# Designing a minibinder against aspartate carbamoyltransferase

The target is an archaeal aspartate carbamoyltransferase, an enzyme of pyrimidine biosynthesis, and the sequence shown may cover only one domain. The binding site is a largely helical surface where nonpolar and aromatic side chains are bordered by lysines.

Target sequence: MPVLNAGDGAGHHPTQTLLDLYTIKKESHLENLSIALVGDLKYGRTVHSLAYALSLFGADITLVSPASLRMPDSIKSDLSCKGTQVRETCDLGEVITNVDVLYMTRIQRERFPDPVEYKKVASCYRITPEFMAGAREGLIVMHPLPRVDEIAPSVDETPHARYFQQSFYGVPVRMALLKMLIGGGC

Starting binder, 63 residues: KLIKITIKKIKKIIKKVKNKKKRKKNLILVLLDTIDELFDTGDKKSKKAITTIITILIIIIKA

The predicted pose of the binder on its target:
């Protein structure tokens, strides 16, 4: 049956996508945005939904992933049809000087049966305060949490870290949804 | 008051903006502004306002 995995992404994570857009608006900007989406772009449903939403704002999107975890061609084709061209690279270092938002995601160990391959991938998509030295002054780092190794704990102390603020913004929205469901007698 | 203002803005956008992509963008911006106002005024929300905002966002994202 043809509807097993719709490529539009719009219905996957509407609450998380709203929170991500709010975080970008509050901590950075939505107009003329340059953003890197980093990590597992093949299975990361949050990133798929976010990419579609960002295309409505004309964002300059760069996709950064290992070759085995690239964003599906169907999603890239959908974005292109909507007038959004995305750039792709495997090299996280290529984007650090050129983006306003670095959106990091977890790369799951379970995606790599070979532990040696996982270790290699994990080390290539990890950021540290030294890596952040090349960032634009206003660059923010976002992550939908929880993290594993992709963001060194010392990055938390940098002025670029915004993933805790991102998480904080989610609390009132989720509480409001819960109050609606409970108060409505559902 | 916030809810009525938000609904009025939404109705105006639906009536005036016919381009589907631009309409989605403008509706999302209204929702983000409404969320910002909710944070500024504290957490005094009615179920109807919250339902309307989330429902409209889901419709915008799915469409």
């Amino acid at each position: 049956m043809p509807v097993l995995n719709a490529g539009d992404g719009a219905g996957h994570h509407p609450t998380q996508t709203l929170l991500d857009l709010y975080t970008i608006k509050k901590e950075s900007h939505l107009e003329n945005l340059s953003i890197a989406l980093v990590g597992d772009l093949k299975y990361g449903r949050t990133v798929h939904s976010l990419a579609y939403a960002l295309s409505l704002f004309g964002a300059d999107i760069t996709l950064v992933s290992p070759a085995s975890l690239r964003m599906p061609d169907s999603i890239k084709s959908d974005l292109s049809c909507k007038g959004t061209q995305v750039r792709e690279t495997c090299d996280l270092g290529e984007v650090i000087t050129n983006v306003d938002v670095l959106y990091m995601t977890r790369i799951q160990r379970e995606r790599f049966p070979d532990p040696v391959e996982y270790k290699k991938v994990a080390s290539c998509y990890r950021i540290t305060p030294e890596f952040m030295a090349g960032a634009r002054e206003g660059l923010i780092v976002m992550h939908p949490l929880p993290r594993v190794d992709e963001i060194a704990p010392s990055v938390d102390e940098t002025p670029h870290a915004r993933y805790f603020q991102q998480s904080f913004y989610g609390v009132p929205v989720r509480m409001a949804l819960l109050k609606m469901l409970i108060g409505g007698g559902c | 008051k916030l809810i009525k203002i938000t609904i009025k803005k939404i109705k105006k956008i639906i009536k005036k903006v016919k381009n589907k992509k631009k309409r989605k963008k403008n509706l999302i911006l209204v929702l983000l502004d409404t969320i910002d106002e909710l944070f500024d005024t504290g957490d005094k929300k009615s179920k109807k306002a919250i339902t309307t905002i989330i429902t409209i966002l889901i419709i915008i994202i799915k469409a």

All structures and binding effects here are computed from modelled interfaces rather than measured.

The binder meets the target with its second and third helices. On helix 2, binder L32 and I35 lie against target L18 and Y22, and F39 reaches target Y22, Y169 and P172. Binder D33 and D36 form salt bridges with target K25 and K26, respectively. On helix 3, binder I50, T51, L57 and I58 touch target A176, M180, L18 and P14, in that order.

Each candidate carries mutations in the binder and is compared with the parent sequence, the best design up to that point.

## L32R + I35M

L32R + I35M, written L32→R + I35→M in the notation used from here on, is predicted to weaken binding greatly. In the parent sequence, binder L32 rests among target L18, L21, Y22 and K25, with I35 beside it on L18 and Y22. The candidate has no reliable pose. A charged arginine is plausibly a poor match for this mostly nonpolar patch, but its effect cannot be separated from that of the methionine.

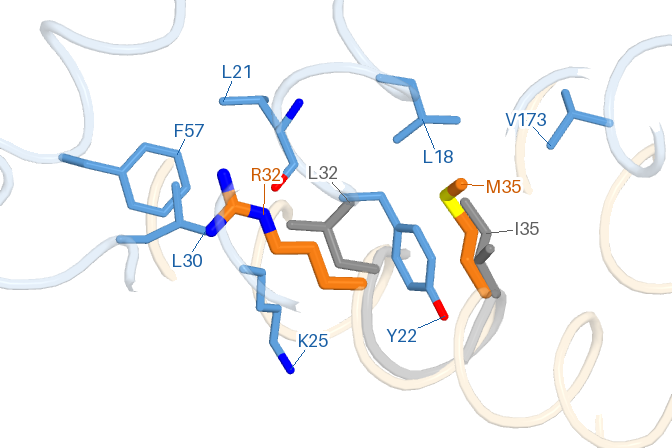
L32→R + I35→M laid onto the parent's pose near target L18, L21, Y22 and K25, with old side chains in gray, new ones in orange and target residues in blue. In every panel, a dashed line is a polar contact in that particular model; the text follows the consensus of the predictions, so the two can differ.

## F39→Y

F39→Y leaves predicted binding about the same. Binder F39, on helix 2, contacts target Y22, Y169 and P172, whereas the tyrosine lies against target F168 in a shifted pose. Binder L32 and I35 lose target L18, while I61 gains it and K21 forms a hydrogen bond to the backbone of target S55. These gains and losses may cancel. The parent sequence is kept.

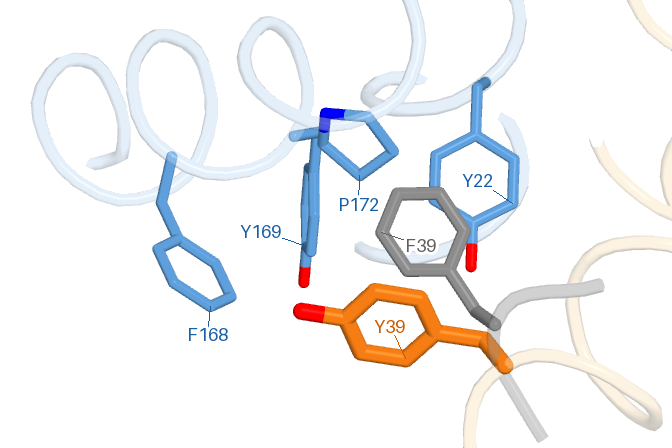
F39→Y with target Y22, F168, Y169 and P172.

## L32→T + L57→K

L32→T + L57→K is predicted to destabilize the complex. Both binder leucines, one from each contacting helix, originally touch target L18, and the candidate cannot be placed with confidence. Threonine is smaller and more polar than leucine, and lysine is charged, so either could spoil the hydrophobic cover over this patch.

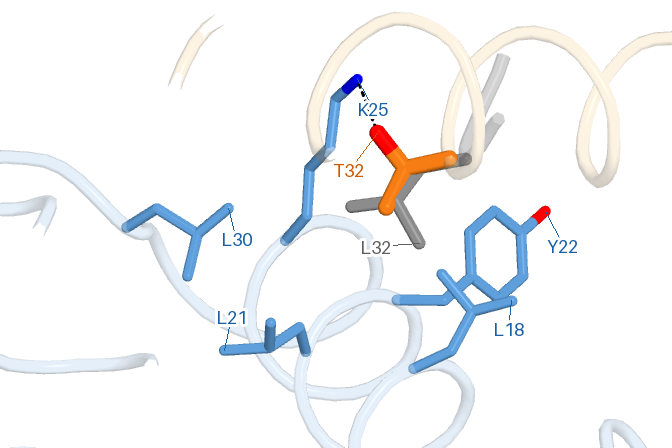
L32→T with target L18, L21, Y22, K25 and L30.

## L32→V + I35→R

With L32→V + I35→R, binding is predicted to diminish sharply. Again, no dependable pose emerges. Valine stays nonpolar but has less reach than leucine, and arginine puts a charge where isoleucine met target L18 and Y22. The shortening, the charge or both may be responsible.

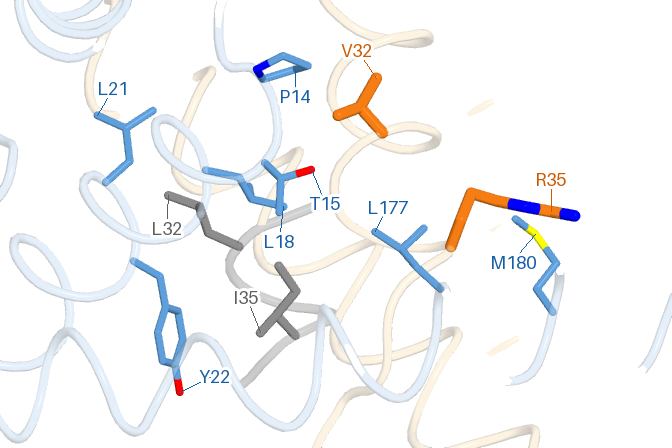
L32→V + I35→R laid onto the parent's pose, with target residues including L18, L21 and Y22.

## L57→F

L57→F is predicted to strengthen binding greatly. On helix 3, the leucine touches only target L18, while the phenylalanine spreads across target P14, T17, L18 and L21. Its broad, flat ring probably buries nonpolar surface that leucine leaves uncovered.

Elsewhere, binder L29 gains target K25, K47 gains target A176, and K21 hydrogen-bonds to the backbone of target S55, although L32 loses target L18. This candidate becomes the parent sequence.

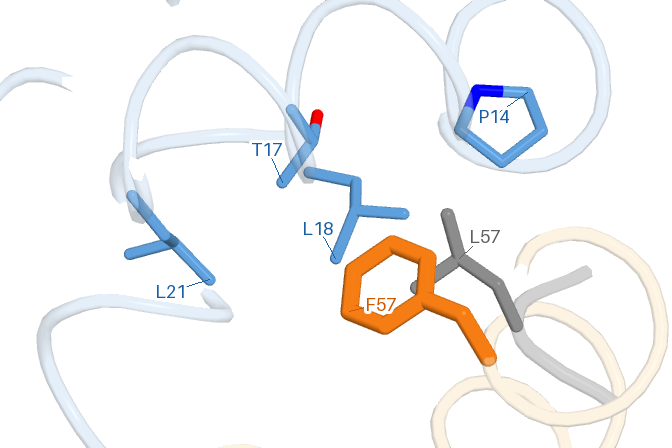
L57→F with target P14, T17, L18 and L21.

## K47→T + F57→L

A large destabilization of the complex is predicted for K47→T + F57→L. Binder position 57 falls back to touching target L18 alone. Earlier on helix 3, T47 fails to keep the lysine's contact with target A176, and binder L29 also loses target K25. Since leucine and phenylalanine have already been compared in isolation, removing the ring probably explains much of the decline. The threonine's share is unknown.

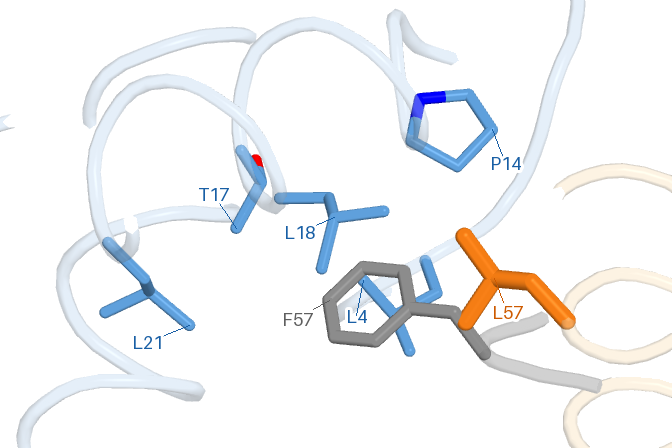
F57→L with target L4, P14, T17, L18 and L21.

## I35→T

I35→T is predicted to diminish binding. Binder I35 contacts target L18 and Y22, but threonine retains only Y22, and binder T51 loses target A176. Threonine is branched like isoleucine, yet smaller and equipped with a hydroxyl. This suggests that the position benefits from a larger, fully nonpolar side chain against the target's aromatic ring.

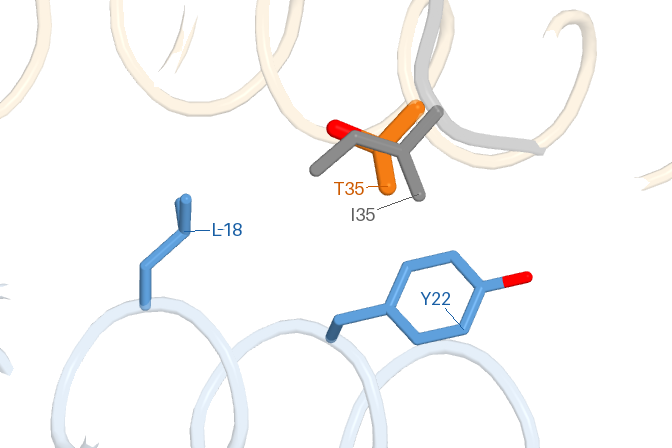
I35→T with target L18 and Y22.

## K62→N

Predicted binding is essentially unchanged by K62→N. Binder K62, near the end of helix 3, has no persistent contact with the target, and asparagine only grazes target D8. There seems to be little to gain or lose from this exchange, and it is not retained.

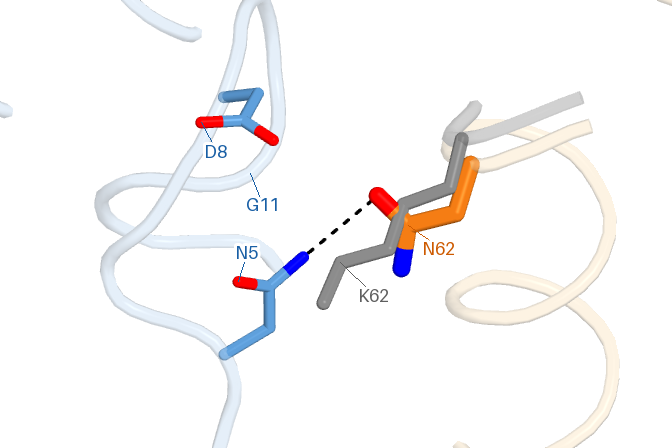
K62→N with target N5, D8 and G11.

## I50→F + F57→L

I50→F + F57→L is predicted to weaken binding severely. In the parent sequence, binder I50 sits against target P172, V173 and A176, and F57 covers the patch around target L18. The pose shifts, and neither replacement holds a lasting contact. Binder L31 picks up target L18, but L29 loses target K25 and K47 loses target A176.

Phenylalanine may be too bulky at position 50. However, losing the ring at 57 could account for much of the result by itself.

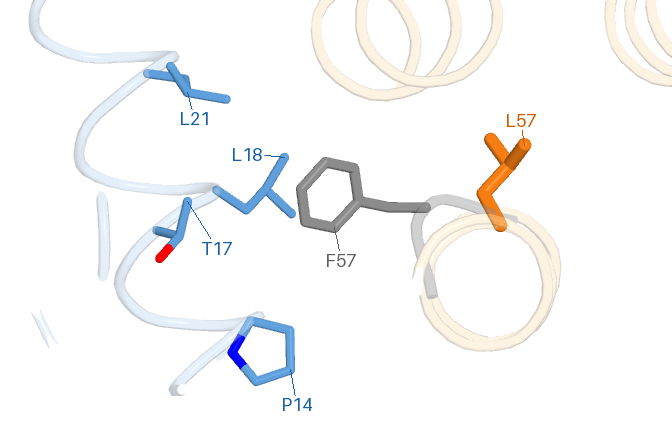
F57→L with target P14, T17, L18 and L21.

## I35→L + F39→Y

I35→L + F39→Y is predicted to boost binding. Binder L35 gives up target L18 but keeps a nonpolar side chain against Y22. Binder Y39 preserves the phenylalanine's contacts with target Y22, Y169 and P172 and adds a hydrogen bond to the backbone of Y169. Tyrosine suits such a spot because it offers both a ring for packing and a hydroxyl for an exposed backbone group.

F39→Y alone was neutral in the starting design, and I35→L is not tested alone, so the gain belongs to the pair in this background. Leucine loses target L18 just as threonine did, which suggests that threonine's penalty had more to do with its size or polarity than with that one contact. Both mutations join F57 in the parent sequence.

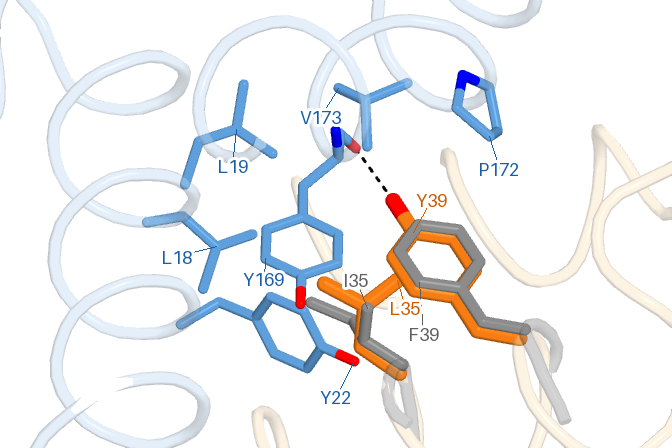
I35→L + F39→Y with target L18, L19, Y22, Y169, P172 and V173.

## I61→L

I61→L has no appreciable effect on predicted binding. Near the end of helix 3, isoleucine rests on target P14, which leucine only brushes. Binder K21 also loses its hydrogen bond to the backbone of target K82. Neither interaction appears decisive, and I61 stays.

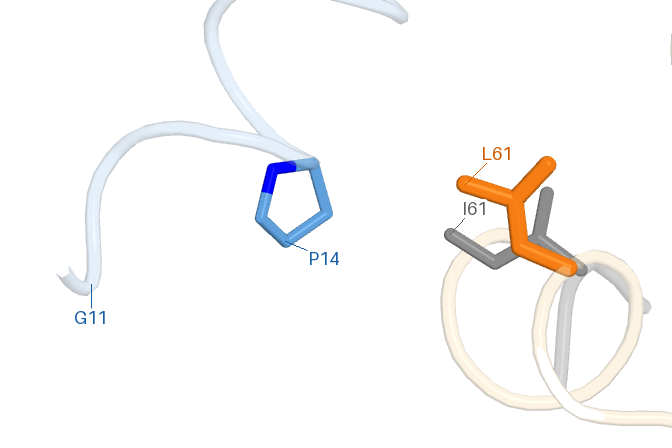
I61→L with target G11 and P14.

## K47→Y + K62→H

With K47→Y + K62→H, the complex is predicted to be about as stable as before. Binder K47 now contacts target A176 and K179, placing two positive charges close together. Tyrosine keeps these contacts without the charge, while H62, like the lysine it replaces, finds no regular partner. Any repulsion may be mild, since flexible lysines can point their tips into water. Neither mutation is kept.

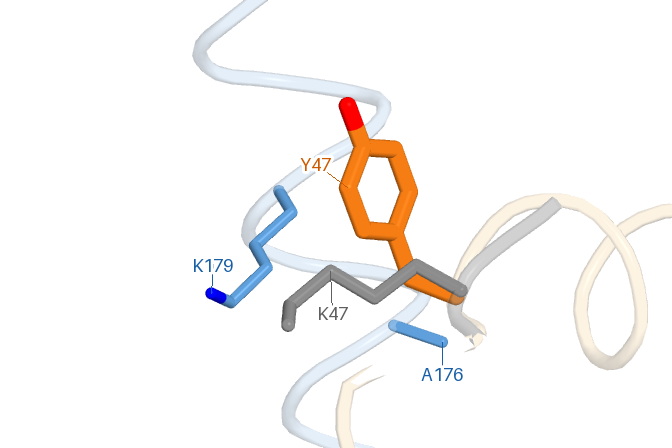
K47→Y with target A176 and K179.

## K47→T + F57→I

K47→T + F57→I is predicted to destabilize the complex substantially. Binder T47 loses target A176 and K179, and I57 keeps none of the ring's contacts with target P14, T17, L18 and L21. In the shifted pose, binder I50 loses target P172 and V173 and T51 loses target M180, while binder K25 gains target L56.

The result fits the idea that a smaller aliphatic side chain cannot replace the ring in anchoring helix 3, though T47 may contribute too.

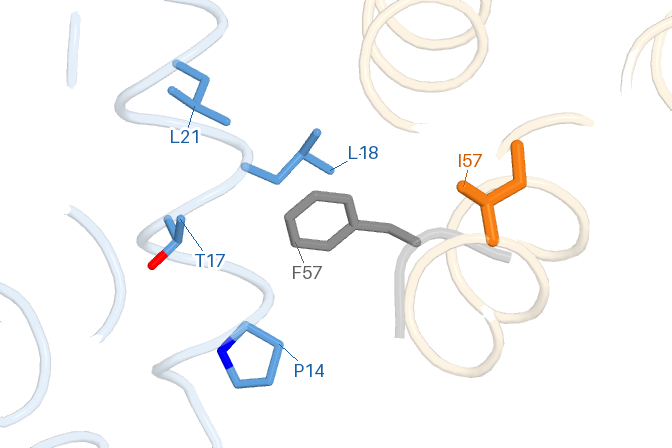
F57→I with target P14, T17, L18 and L21.

## K44→H + K62→H

K44→H + K62→H leaves predicted binding roughly level. Neither binder lysine engages the target consistently. H44, in the loop before helix 3, now touches target P172, and H62 touches target H12. These peripheral contacts may bury too little surface to matter, and the parent sequence stands.

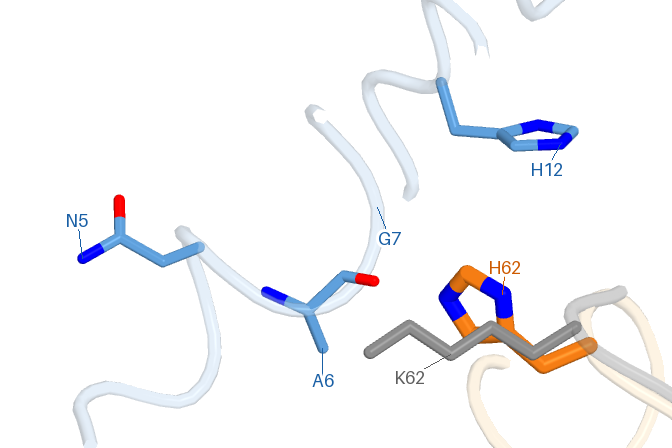
K62→H with target N5, A6, G7 and H12.

## K47→Y + K48→D

Little change in binding is predicted for K47→Y + K48→D. Binder Y47 keeps target A176 and K179 and extends to P172 and M175, while binder K25 gains target L56. Position 48, next along helix 3, makes no stable contact as either lysine or aspartate. The contacts do not explain why the wider packing brings no benefit. The pair is set aside.

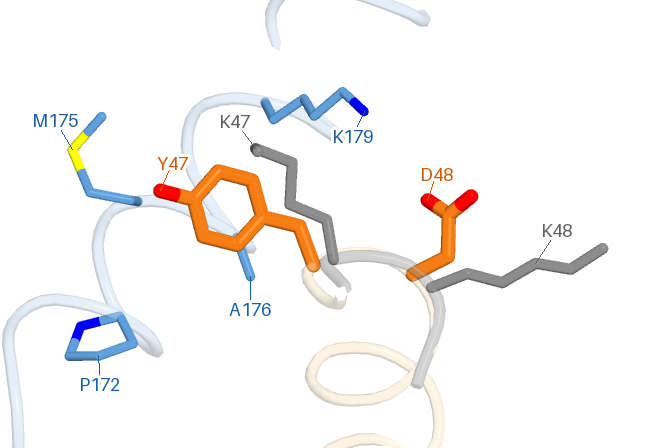
K47→Y + K48→D with target P172, M175, A176 and K179.

## K47→Y

On its own, K47→Y is predicted neither to strengthen nor to weaken binding appreciably. The ring lies against target M175, A176 and K179 and removes the like-charge pairing. This agrees with both paired tests and suggests that lysine and tyrosine serve similarly here. K47 remains.

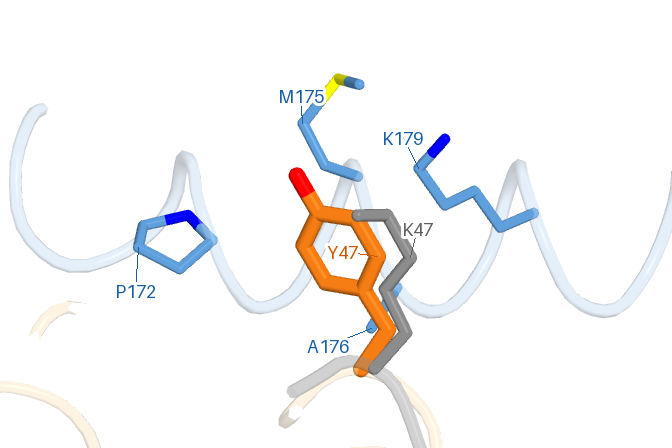
K47→Y with target P172, M175, A176 and K179.

## K25→R + K62→H

K25→R + K62→H makes no clear difference to predicted binding. On helix 2, binder K25 contacts target F57 and forms a salt bridge with target E31. Arginine keeps the packing but loses the bridge, while binder H62 gains a contact with target G11. The bridge may be worth little because water competes for such charges, although the two mutations could also offset each other. Neither is adopted.

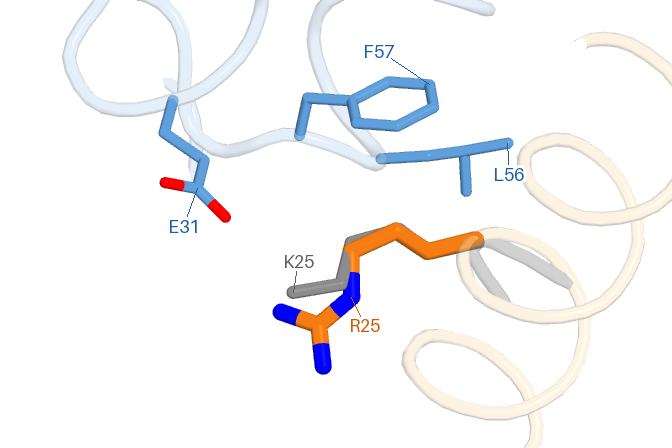
K25→R with target E31, L56 and F57.

## K48→D

For K48→D, predicted binding stays about where it was. Binder K48 has no sustained target contact, whereas aspartate forms a salt bridge with target K179. The attraction may only just repay the cost of drawing both charges away from water. The parent sequence is unchanged.

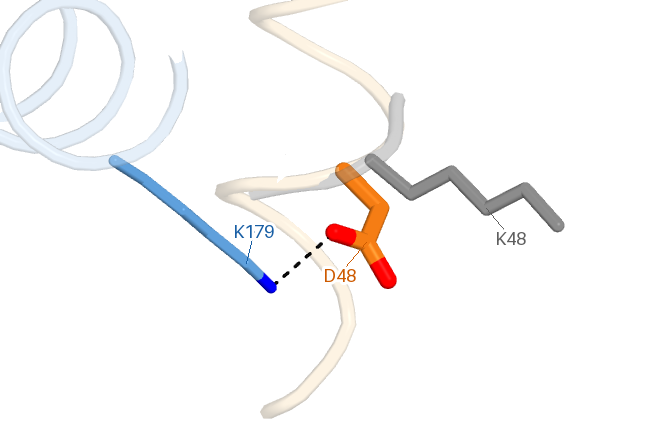
K48→D with target K179.

## The final design: I35→L + F39→Y + L57→F

The best design overall carries I35→L + F39→Y + L57→F. It has a confidently modelled interface and is predicted to bind far more strongly than the starting binder.

Final sequence: KLIKITIKKIKKIIKKVKNKKKRKKNLILVLLDTLDELYDTGDKKSKKAITTIITIFIIIIKA

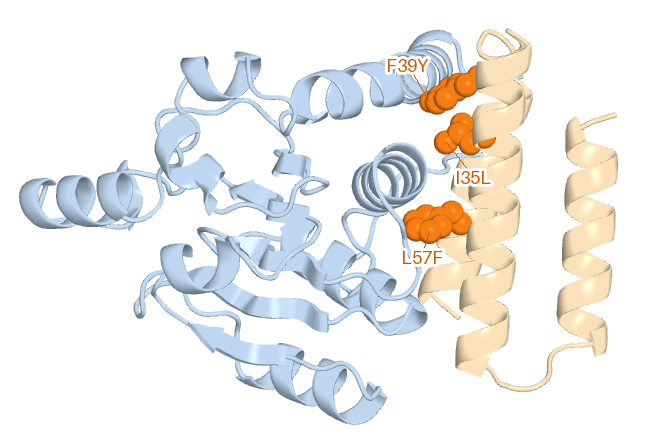
The final complex, with the target in pale blue, the binder in pale orange and the side chains that differ from the start as orange spheres.

## What this target wants from a binder

The predictions most clearly favor phenylalanine at binder position 57, covering target P14, T17, L18 and L21. Every candidate with a smaller aliphatic residue in place of that ring is predicted to bind much more weakly.

Around target Y22, they favor nonpolar side chains at binder 32 and 35 and an aromatic one at 39. The best combination tried is L32, L35 and Y39, with the tyrosine hydrogen-bonding to the backbone of target Y169. Threonine at 35 is disfavored. Shortening L32, placing charge at 32, 35 or 57, or enlarging I50 also looks risky, though that evidence comes only from paired mutations.

In the final model, binder I50, T51 and I54 cover the target helix from P172 to M180, and I28 and L29 lie against target F57. Binder D33 and D36 pair with target K25 and K26. These contacts are reasonable to preserve, but none is tested in isolation.

The predictions are more permissive at binder 25, 44, 48, 61 and 62, and accept lysine or tyrosine at 47. Extra contacts and a new salt bridge at these edges bring no clear computed gain. What the predictions favor is close-fitting nonpolar and aromatic packing around target L18 and Y22.